Mutational analysis of a nanobody designed against archease

The starting design is a 117-residue nanobody (VHH), modelled with all three CDR loops against a surface of strands, helices and loops on archease from a Candidatus Aenigmatarchaeota archaeon.

Target sequence: MKYKFIEDLTSDVMFESYGFTLEELFENSAEALFSIICEIDKIEPKEKLIFEFESETLEDALFNFLSTLLAESEIAELFLCKFKVKINEVKGGFEGKVTALGESFTKEKGGTLVKGITNYKFNIGLENEKYTATVVCDI

Starting design: EVQLVESGGGLVQPGGSLRLSCVGSGRNIVLFRMGWYRQAPGQEPEFLARIGVLGVTEYADSVKGRFTISRDLAKSTVYLQMDYLKPEDTAVYYCNAVYGRRGDQAWGQGTQVTVSS

Backbone model:
Amino acid sequence: MKYKFIEDLTSDVMFESYGFTLEELFENSAEALFSIICEIDKIEPKEKLIFEFESETLEDALFNFLSTLLAESEIAELFLCKFKVKINEVKGGFEGKVTALGESFTKEKGGTLVKGITNYKFNIGLENEKYTATVVCDI
Amino acid sequence: EVQLVESGGGLVQPGGSLRLSCVGSGRNIVLFRMGWYRQAPGQEPEFLARIGVLGVTEYADSVKGRFTISRDLAKSTVYLQMDYLKPEDTAVYYCNAVYGRRGDQAWGQGTQVTVSS
């Protein structure tokens, strides 16, 4: 299971995402986010979007990754469907490199507008070598 | 709130070994950047070792080769193995965590290590 949505809020969307590596956790979190934003199974991986992120801590790394992904998607006007994340731990924290694939916005493939990633219940856990993230999106 | 508790300190003869442990309450500390520091009376705290979330380690030159930081993910515990101990290693040893969205820090209360004949 890559992610699941949690019925808990009246006006926002919450999901849990999973991974056995940090890269998998980040990639599956991005997939969950864009399954809200668009009909992700119908998005063709035609266009490429590349960016980097840095953070001192793991939780800030995931938050910055998702927030930057959302902003870059809006700037490029691309719905995204495929994600590859490379994460390195360095002296000052984490560095990440992101390649995402998708296609230009169309009304027919759009979903729900996500205004941002919130701090509410934002959390990363590890149990039995499996990472779990909880994320609430402001819609 | 992260609270850290060190254990494993005590009295040891020169040349001996000790293993310190650090456990956290409230959250899984293996998801944090964890470190060990020490402070002798009247001195500034000295960095000793740190281990990151992905296991990347760093050591101060003063202890490299004698001290080893490690962790047990199943027990959510961080260790400092100290070998070939010397009288100048006598200090209070502290566990440190850097965590959260803003890089907050948590510190334990410390455990005394005394190296003496």
């Amino acid at each position: 299971m890559k992610y699941k949505f949690i019925e808990d809020l009246t006006s926002d969307v919450m999901f849990e995402s999973y991974g056995f590596t940090l890269e998998e956790l980040f990639e599956n979190s991005a997939e969950a986010l864009f399954s809200i934003i668009c009909e992700i199974d119908k998005i063709e991986p035609k266009e490429k979007l590349i960016f980097e992120f840095e953070s001192e801590t793991l939780e800030d790394a995931l938050f910055n990754f998702l927030s930057t992904l959302l902003a870059e998607s809006e700037i490029a006007e691309l719905f995204l469907c495929k994600f590859k994340v490379k994460i390195n731990e360095v002296k000052g924290g984490f560095e990440g490199k992101v390649t995402a694939l998708g296609e230009s916005f169309t009304k027919e493939k759009g979903g729900t507008l996500v205004k941002g990633i919130t701090n509410y219940k934002f959390n990363i856990g590890l149990e039995n070598e499996k990472y779990t993230a909880t994320v609430v999106c402001d819609i | 709130e992260v609270q850290l508790v060190e254990s494993g300190g005590g009295l040891v003869q020169p040349g001996g070994s000790l293993r310190l442990s650090c456990v956290g309450s409230g959250r899984n500390i293996v998801l944090f950047r964890m470190g060990w520091y020490r402070q002798a009376p009247g001195q500034e705290p000295e960095f000793l070792a740190r281990i990151g979330v992905l296991g990347v380690t760093e050591y101060a030159d003063s202890v490299k080769g004698r001290f080893t930081i490690s962790r047990d993910l199943a027990k959510s515990t961080v260790y400092l193995q100290m070998d070939y101990l010397k009288p100048e290693d006598t200090a209070v040893y502290y566990c440190n965590a850097v965590y959260g969205r803003r890089g907050d820090q948590a510190w334990g209360q410390g455990t005394q290590v005394t190296v003496s004949s």

Residues are numbered sequentially along each chain, not by an antibody scheme. CDR1 reaches target Glu56, Glu59 and the strand around Gly125. CDR2 lies along target Glu89 and against Leu22, Leu58 and Phe94, while CDR3 meets target Thr57, Asp60 and Phe63. Nothing was measured in the laboratory: all structures and outcomes are computed predictions. Each trial mutates the best design so far, called the reference, and is compared with it.

Trial 1. Val56Leu lengthens a CDR2 side chain that only grazes target Glu89. Per the model, binding moves upward, and this variant becomes the reference. Leu56 rests against target Glu89 and Val90 and forms a backbone hydrogen bond to Glu89, although binder Val53 loses contact with target Leu58. The longer side chain probably helps seat CDR2 along this strand.

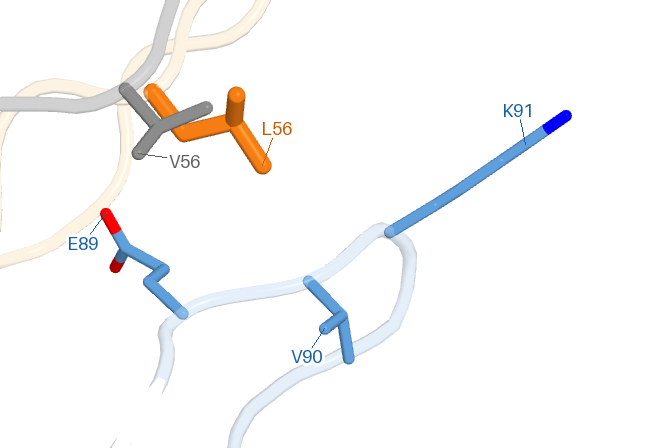
Val56Leu, with the old side chain in gray, the new one in orange, and target Glu89, Val90 and Lys91 in blue. Dashes in these pictures mark polar contacts in a single prediction; only those that persist from model to model count as bonds in the text.

Trial 2. Leu56Phe+Gly100Ser replaces the new leucine and a CDR3 glycine whose backbone hydrogen-bonds to target Thr57. Predicted binding drops sharply. Both positions keep their contacts and Phe56 adds target Lys91, but binder Arg101 trades target Phe122 for Glu59. A side chain at position 100 may disturb CDR3, though this trial cannot separate the two mutations.

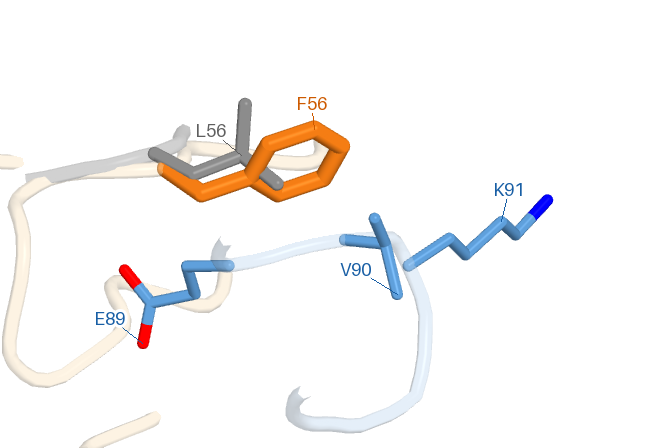
Leu56Phe beside target Glu89, Val90 and Lys91.

Trial 3. Arg33Leu+Leu56Ile changes a CDR1 arginine salt-bridged to target Glu56 and the leucine lying on target Glu89 and Val90. According to the prediction, the variant binds worse than the reference. Leu33 finds no stable partner, Ile56 touches only target Glu89, and binder positions 55 and 56 both lose their backbone bonds to that residue. The missing charge pair, a poorer fit of β-branched isoleucine, or both could be responsible.

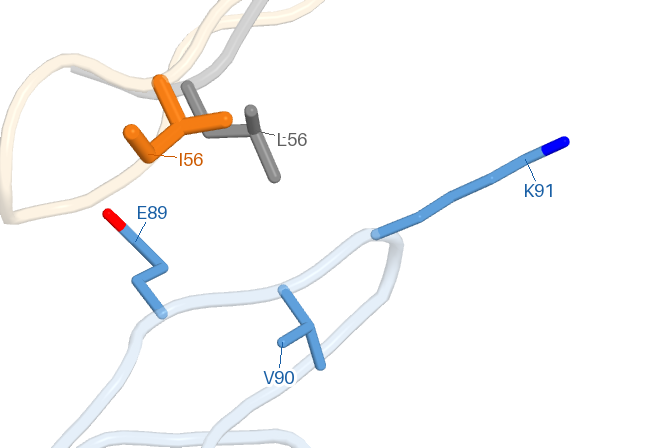
Leu56Ile with target Glu89, Val90 and Lys91.

Trial 4. Arg101Ala shortens a CDR3 residue that forms a salt bridge with target Asp60, hydrogen-bonds to Asn119 and lies against Phe63 and Phe122. The interface is expected to become much weaker. Ala101 still touches both target phenylalanines but makes neither polar interaction, suggesting that the charged guanidinium group supplies much of the arginine's contribution.

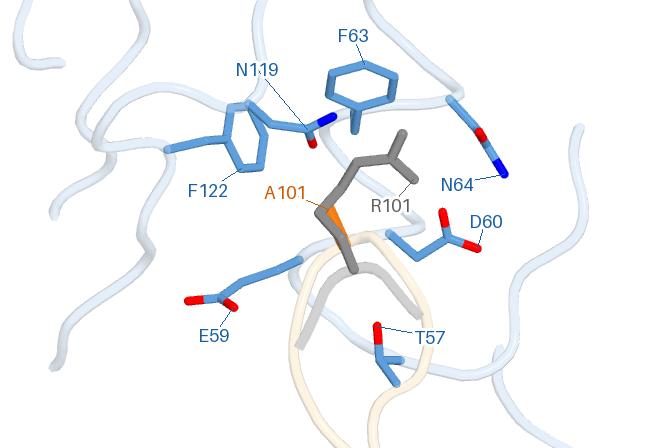
Arg101Ala among target residues including Asp60, Phe63, Asn119 and Phe122.

Trial 5. Gly100Asp adds an acidic side chain where the binder backbone bonds to target Thr57. With it in place, computed binding is far weaker than for the reference. The bond persists, but binder Arg101 again exchanges target Phe122 for Glu59. Because this also occurs in the serine variant, the loop may need glycine's small size or flexibility in this pose. A carboxylate near the acidic target surface could add repulsion.

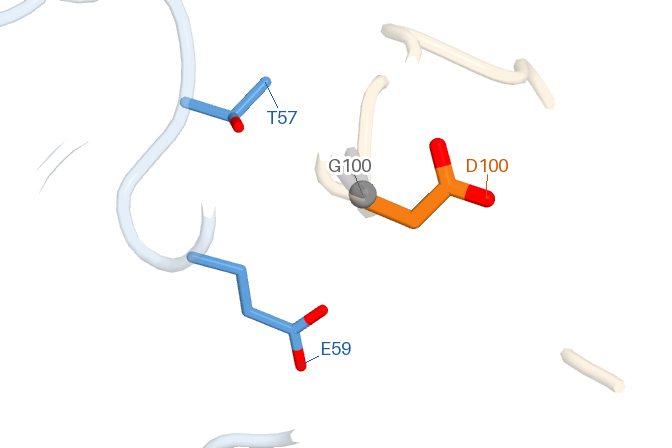
Gly100Asp near target Thr57 and Glu59.

Trial 6. Arg27Leu replaces a CDR1 arginine that pairs with target Glu59. The binder bearing it is predicted to hold the target less well than the reference does. Leu27 makes no lasting contact, so loss of the salt bridge is the simplest explanation.

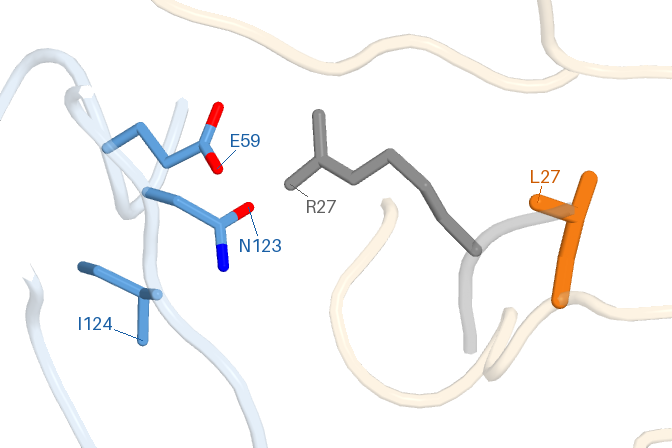
Arg27Leu with target Glu59, Asn123 and Ile124.

Trial 7. Leu31Gln puts an amide in place of a CDR1 leucine resting on target Gly125, Leu126 and Tyr131. Modelled binding moves downward. Gln31 retains the first two contacts but loses Tyr131, and a polar side chain probably suits this largely nonpolar patch less well.

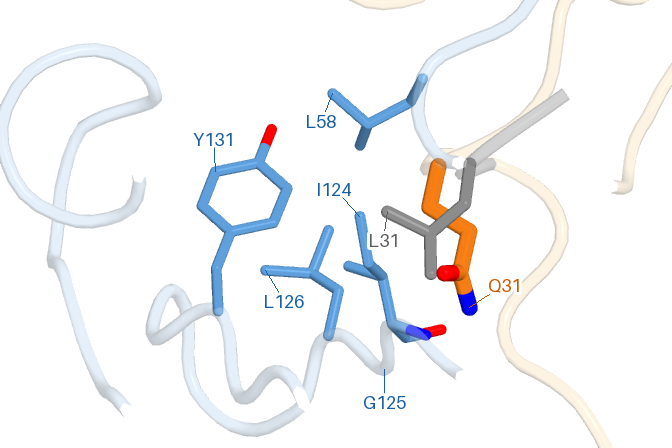
Leu31Gln beside target residues including Gly125, Leu126 and Tyr131.

Trial 8. Gly100Arg+Arg101Gly swaps the glycine bonded to target Thr57 with the arginine engaging target Asp60, Phe63, Asn119 and Phe122. Binding falls steeply, per the model. The variant cannot be placed reliably, so its contacts are unknown. Net charge is unchanged, which suggests that the exact positions of these residues matter.

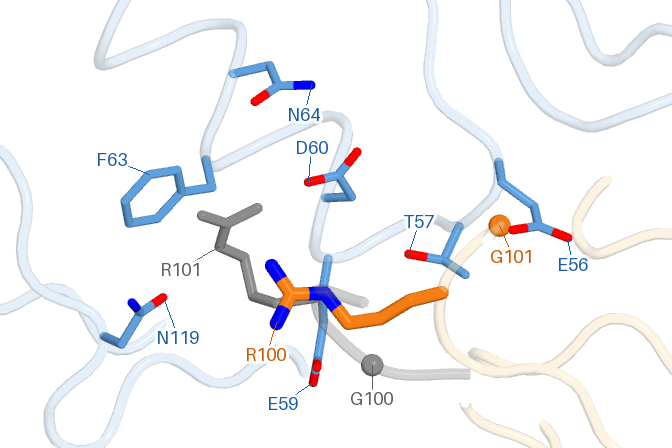
Gly100Arg+Arg101Gly laid onto the reference pose, near target Thr57, Asp60, Phe63 and Asn119.

Trial 9. Leu31Ile+Gly100Tyr alters the leucine on target Gly125, Leu126 and Tyr131 and the glycine bonded to target Thr57. According to the prediction, the variant binds about as well as the reference, which is retained. The pose shifts: Ile31 meets target Glu59 and Ile124, Tyr100 lies on target Glu56 and Thr57, and binder Val30 takes over target Gly125 and Tyr131. These gains may offset the loss of binder Arg33's salt bridge and of binder Leu54's contacts with target Leu22 and Phe94.

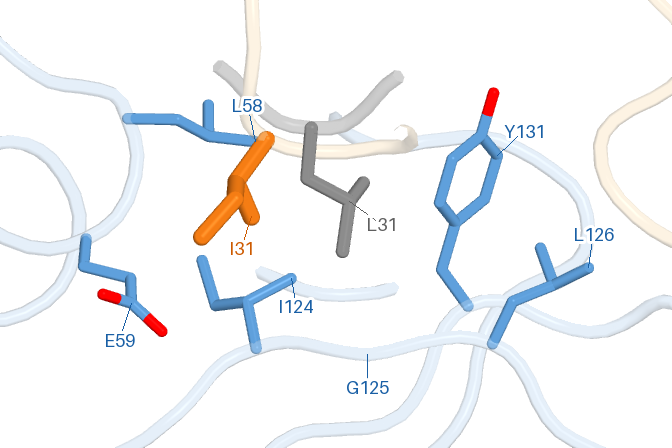
Leu31Ile among target residues including Glu59, Ile124, Gly125 and Tyr131.

Trial 10. Leu31Arg introduces a positive charge at the position touching target Gly125, Leu126 and Tyr131. With this mutation, predicted binding is much weaker than for the reference. No dependable pose emerges to explain the result, but a long, charged side chain is plausibly a poor match for the nonpolar patch.

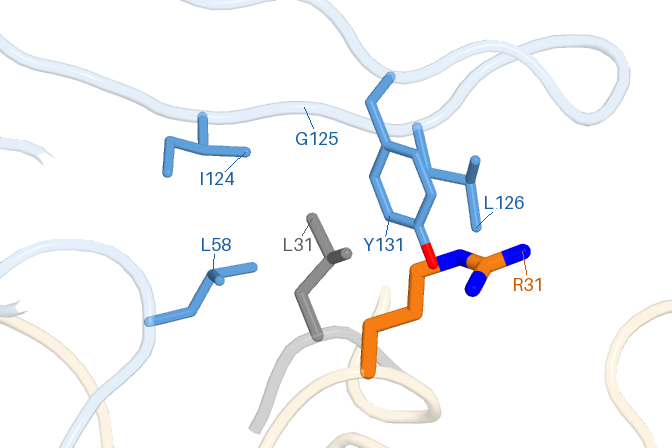
Leu31Arg laid onto the reference pose, near target Gly125, Leu126 and Tyr131.

Trial 11. Val98His+Gly103Asn changes two CDR3 residues, a valine that rests on target Glu56 and a glycine that brushes target Glu56 and Thr57. This binder is expected to attach less well than the reference. His98 only skims target Thr57, while Asn103 contacts both target residues and hydrogen-bonds to Glu56. Binder Arg33 exchanges its salt bridge with that glutamate for a bond to its backbone, and the new hydrogen bonds may not repay the lost charge pair.

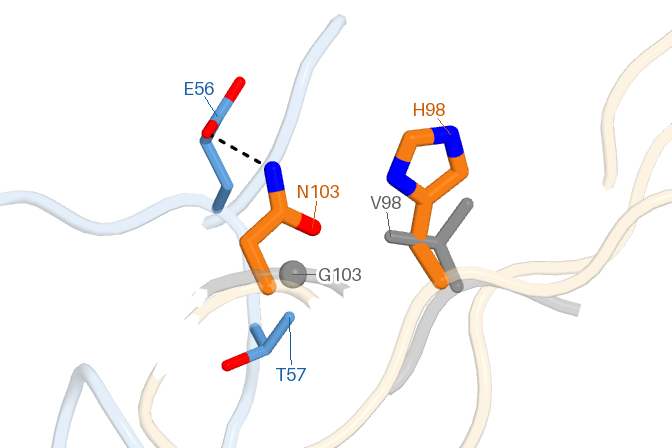
Val98His+Gly103Asn with target Glu56 and Thr57.

Trial 12. Gly100Tyr, this time alone, replaces the glycine bonded to target Thr57. Per the model, binding moves far below that of the reference. Tyr100 again lies on target Glu56 and Thr57 in a shifted pose, and binder Leu31 leaves target Gly125, Leu126 and Tyr131 for Leu58 and Glu59. The variant of trial 9 differs only in having Ile31, so isoleucine appears to accommodate the tyrosine-induced shift where leucine does not.

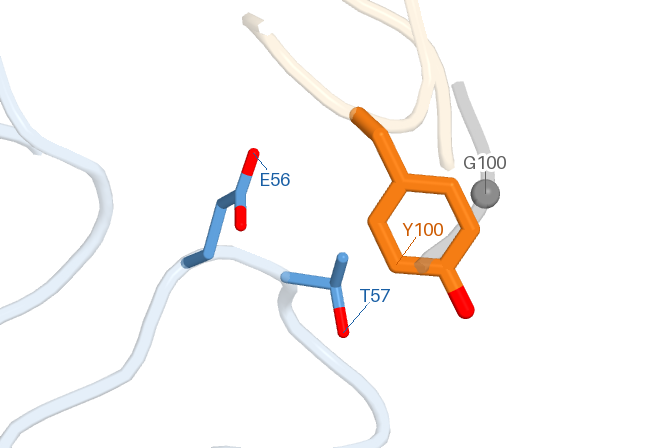
Gly100Tyr beside target Glu56 and Thr57, with the reference binder laid onto the new pose.

Trial 13. Val53Ile enlarges a CDR2 residue that touches target Phe94 and bonds through its backbone to target Glu89. Computed binding drops. Ile53 keeps both interactions and adds target Leu58, while binder Arg101 loses target Phe122. The local contacts do not explain the decline.

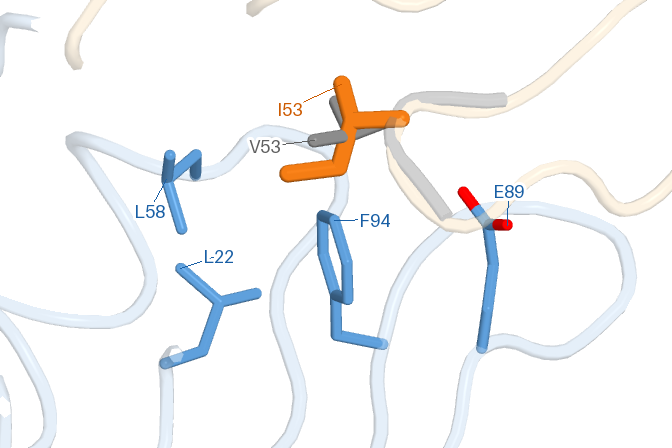
Val53Ile among target Leu22, Leu58, Glu89 and Phe94.

Trial 14. Ile29Ser+Phe32Tyr changes two CDR1 residues, neither in consistent contact with the target. The variant is predicted to bind better than the reference and replaces it. In a shifted pose, Ser29 hydrogen-bonds to target Asn123, and Tyr32 sits against target Thr57, Leu58 and Phe94. Binder Val30 pairs backbone to backbone with target Ile124 and also touches Leu126. These contacts seem to outweigh the loss of binder Arg27's salt bridge and of binder Leu31's hold on target Gly125 and Leu126, although neither mutation can be credited alone.

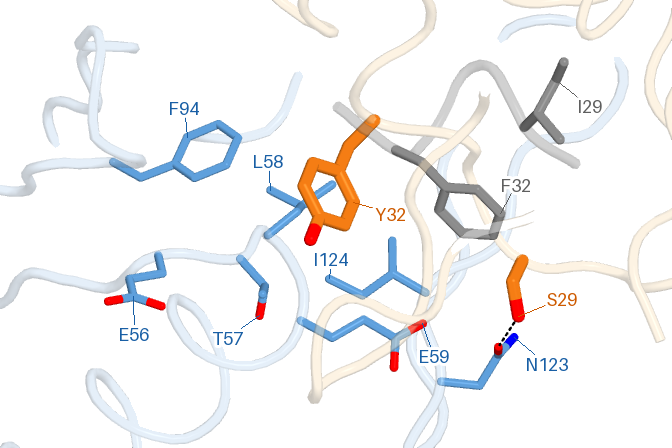
Ile29Ser+Phe32Tyr with target residues including Thr57, Leu58, Phe94 and Asn123.

Trial 15. Asn28Thr+Leu56Tyr replaces a CDR1 asparagine whose backbone bonds to target Asn123 and the leucine on target Glu89 and Val90. With both in place, modelled binding is about the same, and the reference is kept. Thr28 loses the bond and only lightly touches target Asn123 through Leu126, while Tyr56 preserves the leucine's contacts and adds target Lys91. The effects may cancel, or both may be small.

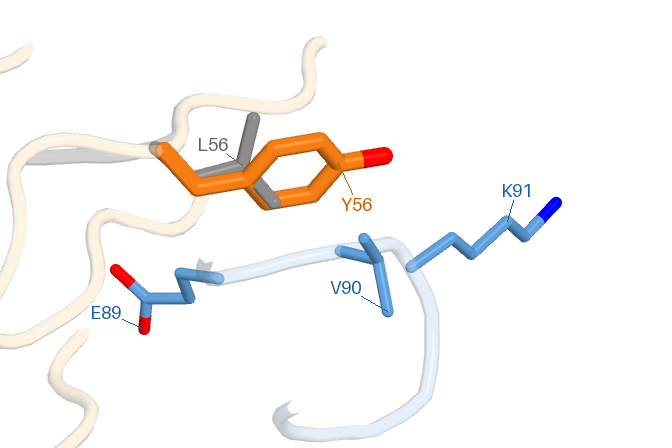
Leu56Tyr beside target Glu89, Val90 and Lys91.

The best design overall is that of trial 14, carrying Ile29Ser+Phe32Tyr+Val56Leu. It is predicted to bind better than the starting design, and its interface is modelled with confidence.

Final design: EVQLVESGGGLVQPGGSLRLSCVGSGRNSVLYRMGWYRQAPGQEPEFLARIGVLGLTEYADSVKGRFTISRDLAKSTVYLQMDYLKPEDTAVYYCNAVYGRRGDQAWGQGTQVTVSS

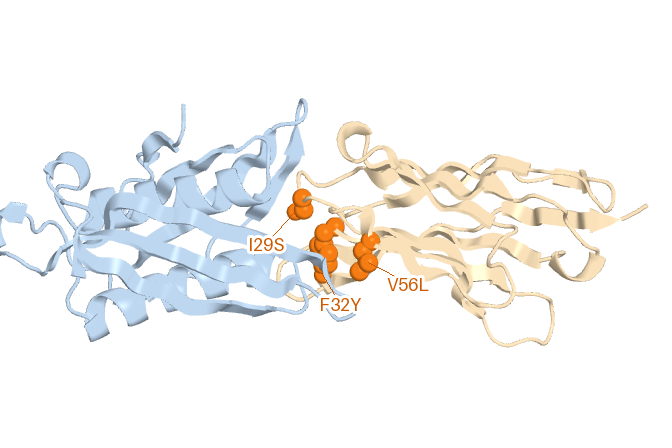
The final complex, with the target in pale blue, the binder in pale orange and side chains that differ from the start as orange spheres.

The predictions favor a binder that engages three parts of this target. At the acidic helix, they favor arginine at binder position 101, which pairs with target Asp60, bonds to Asn119 and lies against Phe63. Glycine is preferred just before it: every variant with a side chain at position 100 fares much worse, except the one combining Tyr100 with Ile31.

Along the target Glu89 strand, they favor backbone hydrogen bonds from binder residues 53 to 56, supported by nonpolar packing from Val53, Leu54 and Leu56. Valine is preferred to isoleucine at 53 and leucine to valine at 56, where tyrosine is also tolerated alongside Thr28.

From target Asn123 to Leu126, they favor hydrogen bonds from a small polar Ser29 and the backbones of Asn28 and Val30 in the binder, with the aromatic Tyr32 reaching target Leu58 and Phe94. In the earlier pose, they argue against polar or charged residues at binder position 31 and against giving up salt bridges to target Glu56 or Glu59 without compensating contacts. An added contact alone is no assurance of better predicted binding.